Engineer: The target is a bacterial DNA topoisomerase type IA zinc finger domain-containing protein.

Target sequence: MTETCDKCGGPMKVKRGRFGKFLACANYPQCKSVKPLTTGVACPEPGCTGQLTSRRTKRGKAFYSCSRYPDCKYAIWNKPVKQKCDGCGAPFLVEKYTKAKGAHLACPKCKWEPPKAGEAKP

Starting nanobody sequence: QVQLQESGGGLVQPGGSLRLSCAASGSISGIIIMGWYRQVPGKERELVATIFSTGATEFADSARGRFTISRGNAKNTVYLQMNNLKPEDTAVYYCWSLELGYEPDETWGQGTQVTVSS

This is the structural model for those sequences.
């Protein structure tokens, strides 16, 4: 992780908490800044500069929410993947699972799905 | 400290409709998702519908097309409109919320019984 603390400028460290991994300032306790662990995928809300972060509910269900919470409350259930949608140009796809298709990617906006691995573009 | 109060459950014939309400109170400003789960005896709770603070909605396959979820003007009340009800929709319906702060926190209502009886 190369994340830098936005409060003191020091390095951030990955730590494990009750609800999954997060970033905490290495200068603790002098700096108590924390951040959610990011996915590298930009938040799709217009004008938002945040990134989607991986979180879990108390029961262990994964979800993904904007790092700029509470200023931005964007969230989704499916894991974002940093791959542009060829159907509508959306900046990311999401992982889905269905019994018929198994694990696959789909656009959260227009529902476009890329060809499966090993098809036209191996 | 979010508290959730459900209402609107009851007995209805197949093909009928019910509207469930969930009022949230307490420290509700951090809620990012509200929604409904249901539980049939002997099975795990299953997600029925969610509404995100952005207004986006998601539905389980069993509910899609028949149920709608909406939010009141003050954003502290959520409604589940259930149409064309079937016997398999019989369950206890729980309001659920996810608050995001330093750590994610879930809150559950006490549940309201929906019975669809032929």
């Amino acid at each position: 992780m190369t994340e830098t603390c936005d409060k003191c400028g020091g390095p951030m460290k990955v730590k494990r908490g009750r609800f999954g991994k997060f970033l905490a300032c290495a200068n603790y306790p002098q700096c108590k800044s924390v951040k959610p662990l990011t996915t590298g995928v930009a938040c799709p809300e217009p004008g938002c500069t945040g990134q989607l972060t991986s979180r879990r509910t108390k029961r262990g269900k994964a979800f993904y929410s904007c790092s700029r919470y509470p200023d931005c409350k964007y969230a989704i259930w499916n894991k974002p993947v940093k791959q542009k949608c060829d159907g509508c140009g959306a900046p990311f796809l999401v992982e889905k699972y269905t019994k018929a298709k198994g694990a696959h990617l789909a656009c959260p906006k227009c529902k476009w799905e890329p060809p499966k691995a090993g098809e036209a573009k191996p | 400290q979010v508290q959730l109060q459900e209402s609107g459950g009851g007995l209805v014939q197949p093909g009928g409709s019910l509207r469930l309400s969930c009022a949230a109170s307490g420290s509700i400003s951090g809620i990012i998702i509200m929604g409904w789960y249901r539980q049939v005896p002997g099975k795990e709770r299953e997600l029925v519908a969610t509404i995100f603070s952005t207004g986006a909605t998601e539905f389980a396959d069993s509910a899609r097309g028949r149920f709608t979820i909406s939010r009141g003007n003050a954003k502290n009340t959520v409604y589940l409109q259930m149409n064309n009800l079937k016997p398999e929709d019989t369950a206890v319906y729980y309001c659920w919320s996810l608050e995001l702060g330093y750590e994610p926190d879930e809150t559950w209502g006490q549940g309201t019984q929906v019975t669809v009886s032929s």

Analyst: Every structure here, and every rise, fall or lack of change in affinity, is computed rather than measured.

Engineer: What does I to Y at position 32, in the binder's CDR1, do?

Analyst: Predicted affinity decreases. Tyrosine puts a larger, hydroxyl-bearing ring in place of a branched aliphatic side chain. Neither version is placed reliably on the target, so contacts cannot explain the drop. The starting sequence remains the template, the best design so far.

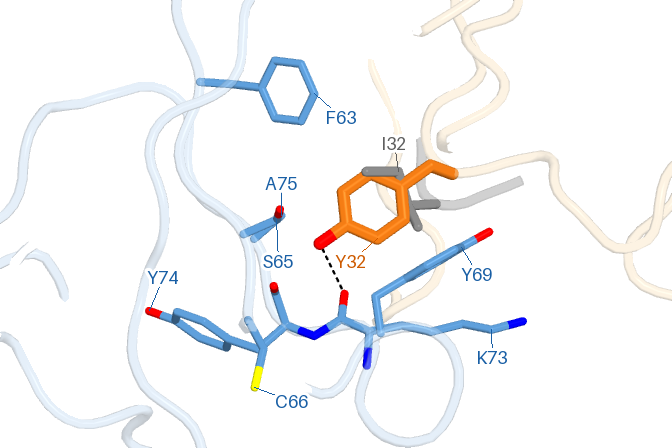
I to Y at position 32, with the old side chain in gray, the new one in orange and target residues including F63, Y69 and K73 in blue. Here and below, any dashes link polar atoms that lie close in one sampled model; the discussion ignores those that don't recur across predictions.

Engineer: And L to P at position 98, in CDR3?

Analyst: That is expected to hurt. Proline restricts the backbone and removes an amide hydrogen, which might disturb the loop, but there is no dependable complex to check this against. Leucine stays.

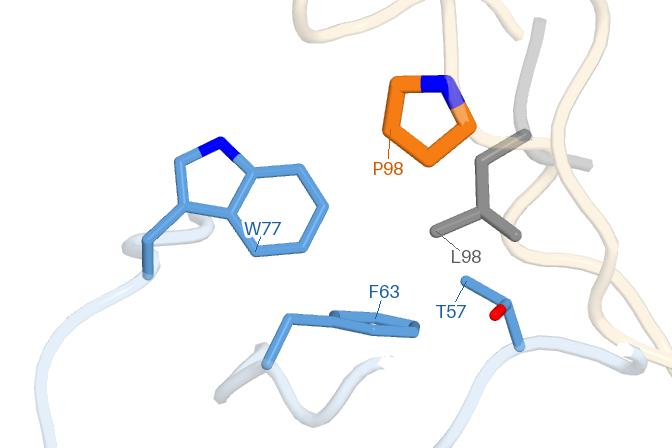
L to P at position 98, with target T57, F63 and W77.

Engineer: What about L to Y at position 98?

Analyst: Predicted affinity decreases again, and the template is unchanged. With both proline and a bulky aromatic faring worse, the position may prefer leucine's size and shape, though the binding geometry is still uncertain.

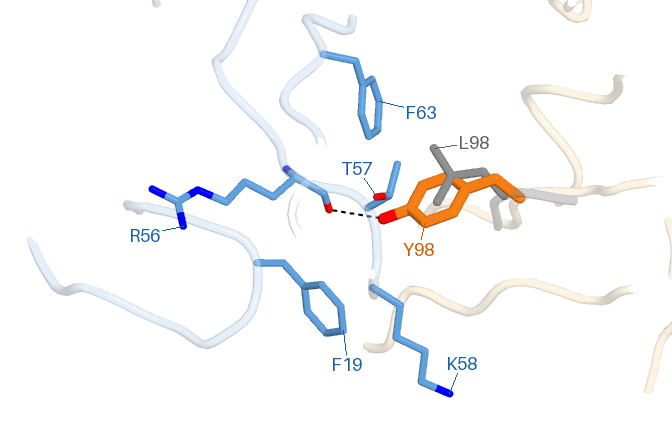
L to Y at position 98, near target T57, K58 and F63.

Engineer: Next come I to P at position 32 and Y to N at position 102.

Analyst: The pair is expected to hurt and is dropped. It constrains the CDR1 backbone and trades a CDR3 ring for a small amide. Without a trustworthy placement, neither change can be tied to a contact.

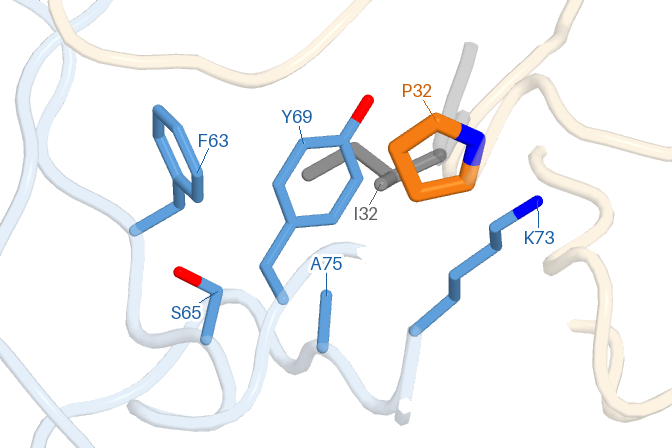
I to P at position 32, with target F63, Y69 and A75.

Engineer: How about Y to W at position 102 with E to Y at position 106?

Analyst: Predicted affinity decreases, so neither is kept. CDR3 gains aromatic bulk and loses a negative charge, yet the binder still finds no well-defined position, leaving the cause open.

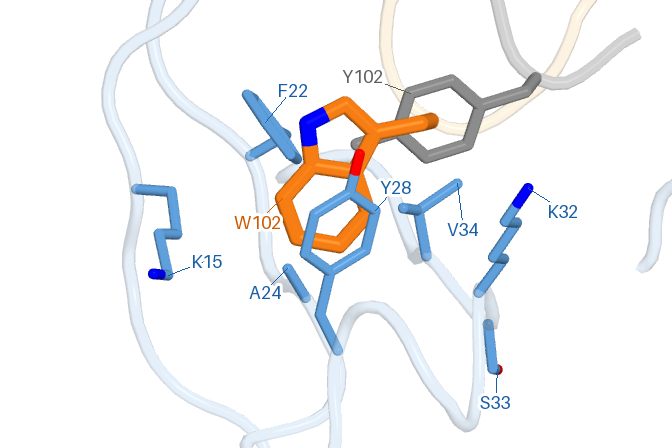
Y to W at position 102, with target F22, Y28 and V34.

Engineer: What happens with E to D at position 58, in CDR2?

Analyst: Predicted affinity increases, and this becomes the template. The binder now settles into a credible complex, with its D58 against target W77. Aspartate keeps the charge but is one methylene shorter, so the benefit plausibly comes from a better fit beside the indole ring.

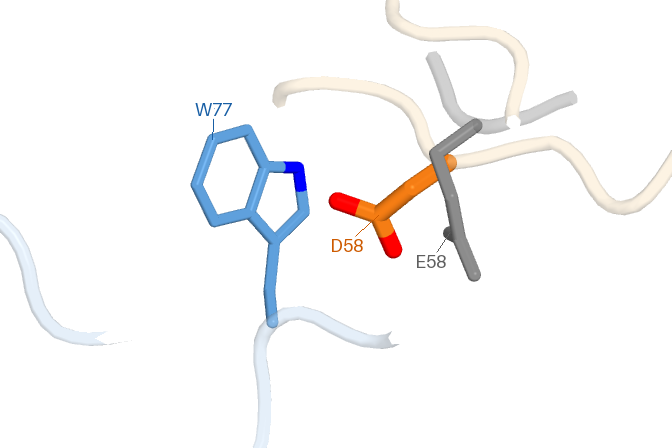
E to D at position 58, beside target W77.

Engineer: This step combines G to Q at position 30, L to A at position 98, L to W at position 100 and D to Y at position 105.

Analyst: Predicted affinity decreases sharply, and the placement becomes unreliable. In the template, binder G30 and L100 make backbone hydrogen bonds to target Y69. Binder L98 rests on target T57 and F63, binder L100 on target F63 and Y69, and binder D105 forms a salt bridge with target K58. Lost packing, crowding or the missing charge could each contribute. All are discarded.

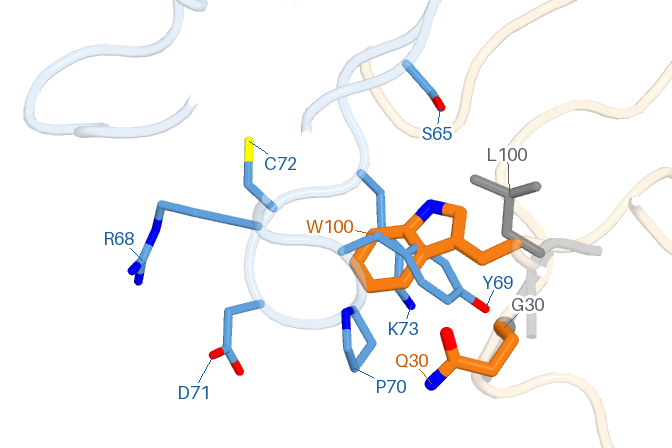
L to W at position 100 and G to Q at position 30, overlaid on the earlier design's pose near target R68, Y69 and P70.

Engineer: And G to H at position 30, S to A at position 53, T to V at position 54 and A to N at position 56?

Analyst: Together they bring a large increase in predicted affinity and form the new template. In CDR1, H30 keeps the backbone hydrogen bond to target Y69. In CDR2, A53 gives up serine's hydrogen bond to the target K73 backbone but still lies against that residue. Binder V54, with a methyl replacing threonine's hydroxyl, touches target E45 as well as Y74. Binder N56 hydrogen-bonds to the target A75 backbone, where alanine had no lasting contact.

Elsewhere, binder I32 shifts from target F63 to A75, binder L100 reaches target R55, and binder P104 leaves target R55 and F63. A closer CDR2 fit is a reasonable reading, but no substitution is isolated.

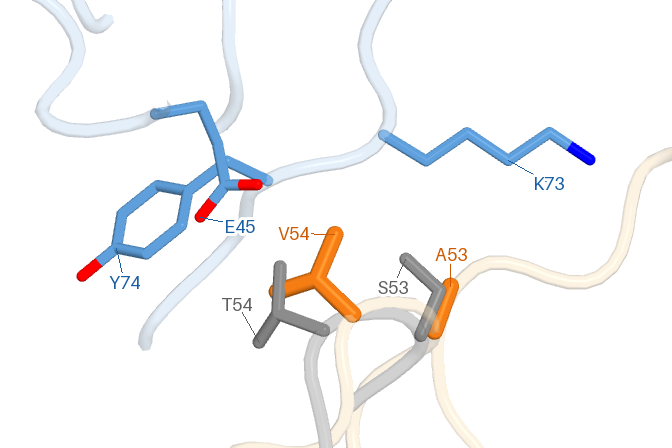
T to V at position 54 and S to A at position 53, with target E45, K73 and Y74.

Engineer: What follows from S to N at position 29 and A to I at position 53?

Analyst: They are expected to hurt, so the template stands. Both positions retain their contacts with target K73. However, binder I32 loses target K73 and A75, and binder L47 loses target W77, while binder P104 regains target F63. The larger side chains may nudge the binder out of register.

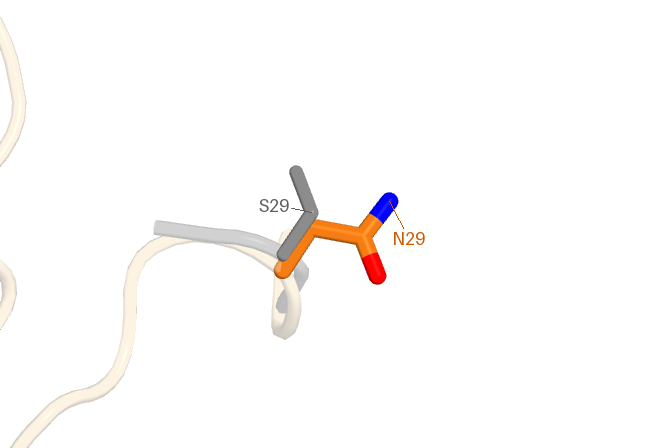
S to N at position 29, with no target residue close enough to be drawn.

Engineer: Now T to V at position 50, in CDR2, and W to T at position 96, in CDR3?

Analyst: Predicted affinity decreases steeply, and no clear binding mode survives. Binder T50 and W96 both sit against target W77, and T50 also hydrogen-bonds to it. Valine lacks that hydroxyl, and threonine offers far less surface than tryptophan. Either loss could matter, and neither substitution is kept.

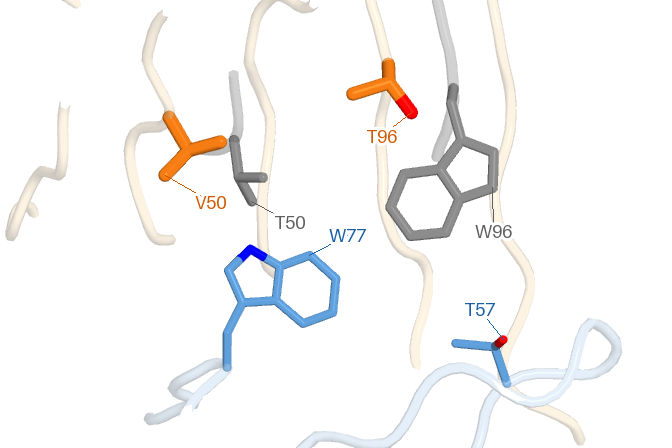
T to V at position 50 and W to T at position 96, with target T57 and W77.

Engineer: What about V to K at position 54 with W to M at position 96?

Analyst: Predicted affinity is essentially unchanged, as is the template. Binder K54 keeps valine's packing, reaches target K73 and forms a salt bridge with target E45. Binder M96 still covers target W77, suggesting that a sizeable nonpolar side chain can serve there. Binder I32 and P104 gain target F63, but I32 loses target A75 and binder H30 loses its bond to target Y69. These gains and losses may cancel.

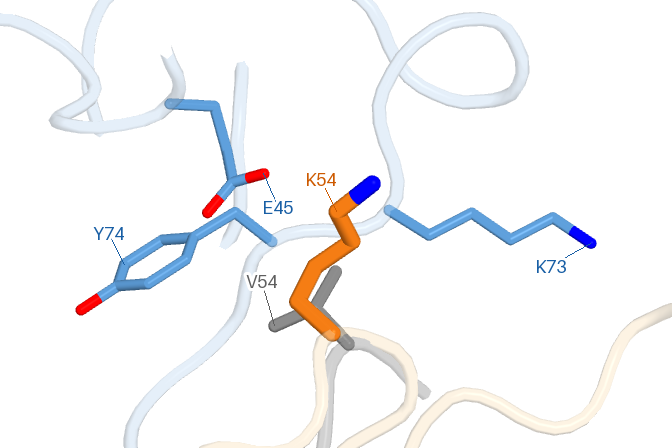
V to K at position 54, with target E45, K73 and Y74.

Engineer: And I to K at position 33, in CDR1?

Analyst: That alone is expected to hurt badly. Binder I33 lies against target W77, whereas the lysine variant has no convincing placement. Burying a charge at this nonpolar contact is probably costly. Isoleucine stays.

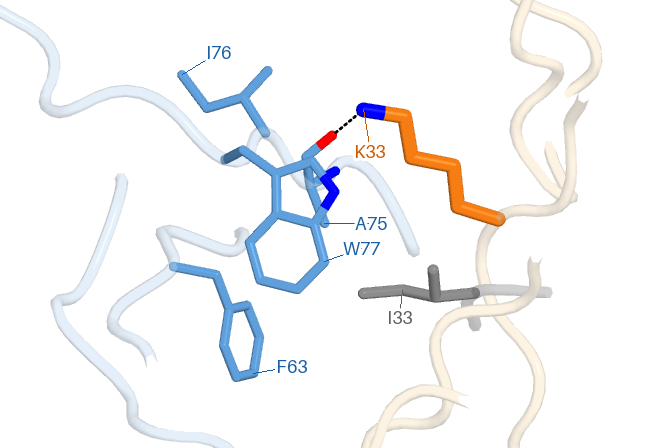
I to K at position 33, with target F63, I76 and W77.

Engineer: How do V to N at position 54 and D to E at position 105 fare?

Analyst: There is a large decrease in predicted affinity, and the complex becomes uncertain. Asparagine puts a short polar group where valine meets target E45 and Y74. Glutamate lengthens the side chain that pairs with target K58, perhaps spoiling the geometry. The effects cannot be separated, and both substitutions are dropped.

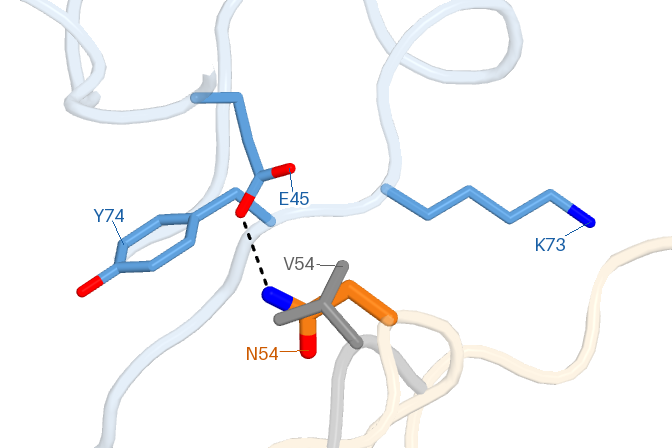
V to N at position 54, beside target E45, K73 and Y74.

Engineer: Next are I to L at position 32 and M to R at position 34, both in CDR1.

Analyst: These are expected to help, and both enter the template. Binder L32 touches target Y69, K73 and A75 just as isoleucine does, and position 34 has no persistent target contact either way. The differences lie elsewhere: binder H30, L47 and E106 gain target P70, K61 and K58, respectively, while binder D105 loses its salt bridge to K58. A subtle repositioning is possible, but the local contacts do not explain the gain.

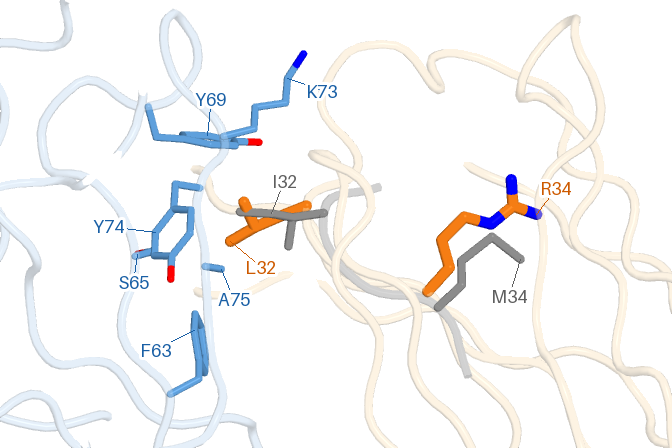
I to L at position 32 and M to R at position 34, with target Y69, K73 and A75.

Engineer: What about E to R at position 99 and L to F at position 100, in CDR3?

Analyst: Predicted affinity increases, and the pair is carried forward. Binder F100 preserves leucine's packing against target R55, F63 and Y69 and the backbone bond to Y69, and also reaches target F19. A phenyl ring plausibly suits this aromatic patch. Binder E99 only grazes target Y69 and R99 has no regular partner, though the charge reversal could still contribute.

Binder L32 gains target F63, and binder V54 gains target K73. On the other hand, binder H30 loses target Y69 and P70, binder L47 leaves target K61, and framework R64 approaches the similarly charged target K96.

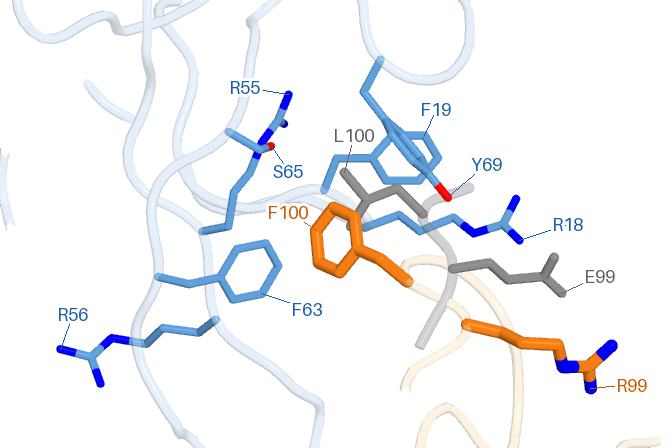
L to F at position 100 and E to R at position 99, with target F19, R55, F63 and Y69.

Engineer: And I to Y at position 33 with T to Y at position 50?

Analyst: They are expected to hurt severely and are not retained. Binder I33 touches target F63 and W77, while binder T50 touches and hydrogen-bonds to W77. With the tyrosines, the binder cannot be placed with confidence, possibly because there is too little room for the rings.

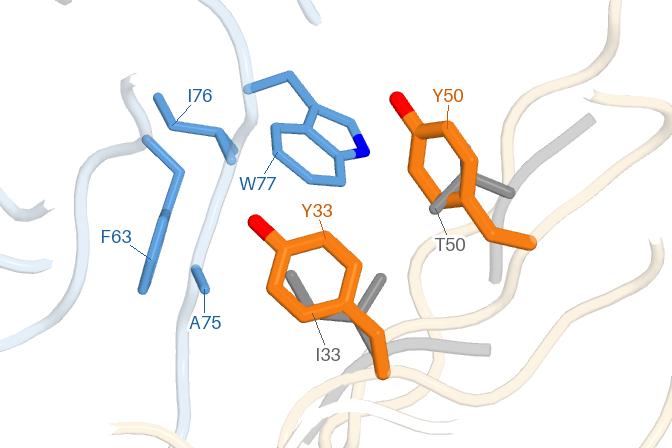
I to Y at position 33 and T to Y at position 50, with target F63, A75 and W77.

Engineer: What of V to L at position 54, D to E at position 58, F to L at position 100 and D to E at position 105?

Analyst: Predicted affinity decreases, so the template holds. Binder L54 and E58 keep their predecessors' partners. Binder L100 loses target F19, and binder E105 loses aspartate's packing against target K58 and its hydrogen bond to that backbone. Binder G101 also loses its backbone bond to target R18.

In return, binder H30 regains target Y69 and P70, binder E106 bonds to the target K58 backbone, and binder R64 moves away from target K96 and K111. The CDR3 losses may outweigh these gains, though no single substitution can be blamed.

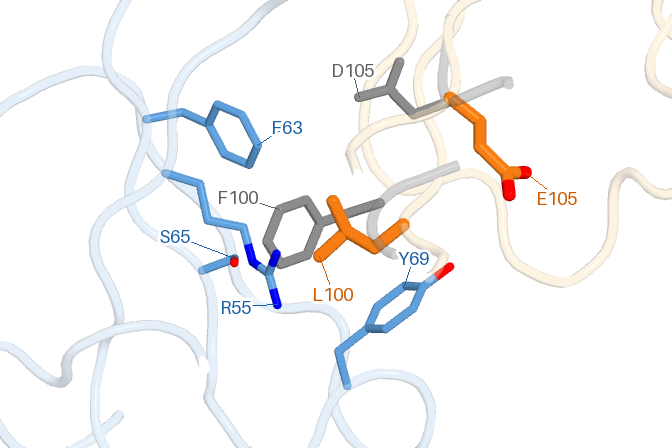
F to L at position 100 and D to E at position 105, with the old binder overlaid on the new pose near target R55, F63 and Y69.

Engineer: Which design is best overall?

Analyst: The template that gains R99 and F100, whose predicted affinity is far above that of the start and whose interface is confidently modelled. It also carries H30, L32, R34, A53, V54, N56 and D58.

Final sequence: QVQLQESGGGLVQPGGSLRLSCAASGSISHILIRGWYRQVPGKERELVATIFAVGNTDFADSARGRFTISRGNAKNTVYLQMNNLKPEDTAVYYCWSLRFGYEPDETWGQGTQVTVSS

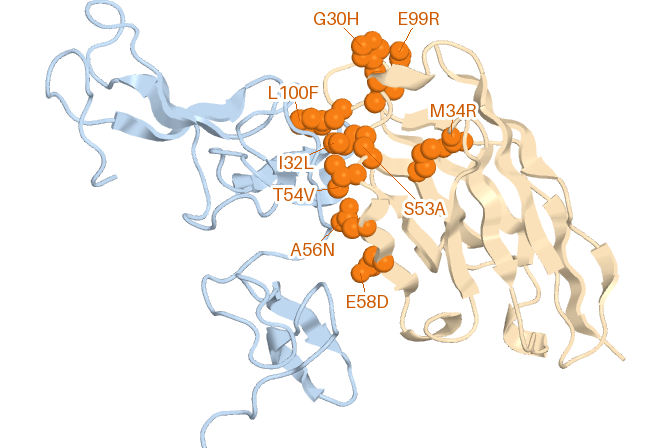
The whole final complex, with the target in pale blue, the binder in pale orange and side chains that differ from the start as orange spheres.

Engineer: So what does this target want from a binder?

Analyst: The predictions favor a snug enclosure of target W77 by binder I33, L47, T50, F52, D58 and W96. That suggests an aliphatic residue at 33, a small hydroxyl-bearing one at 50, the shorter acid at 58 and a substantial nonpolar one at 96.

Around target F63, they favor leucine at binder positions 32 and 98, and phenylalanine at 100 to reach target F19. Along target K73 to A75, they favor a small residue at binder position 53, valine or possibly lysine at 54, and a hydrogen-bonding amide at 56. The binder's acidic E103, D105 and E106 complement target K58 and R59.

They argue against lysine at binder position 33, tyrosine at 32, and proline or tyrosine at 98. Paired tyrosines at 33 and 50, losing the hydroxyl at 50 while shrinking 96, and replacing D105 also look unfavorable. Those warnings, like most of the preferences, rest on combined substitutions, so they are less certain for any single position.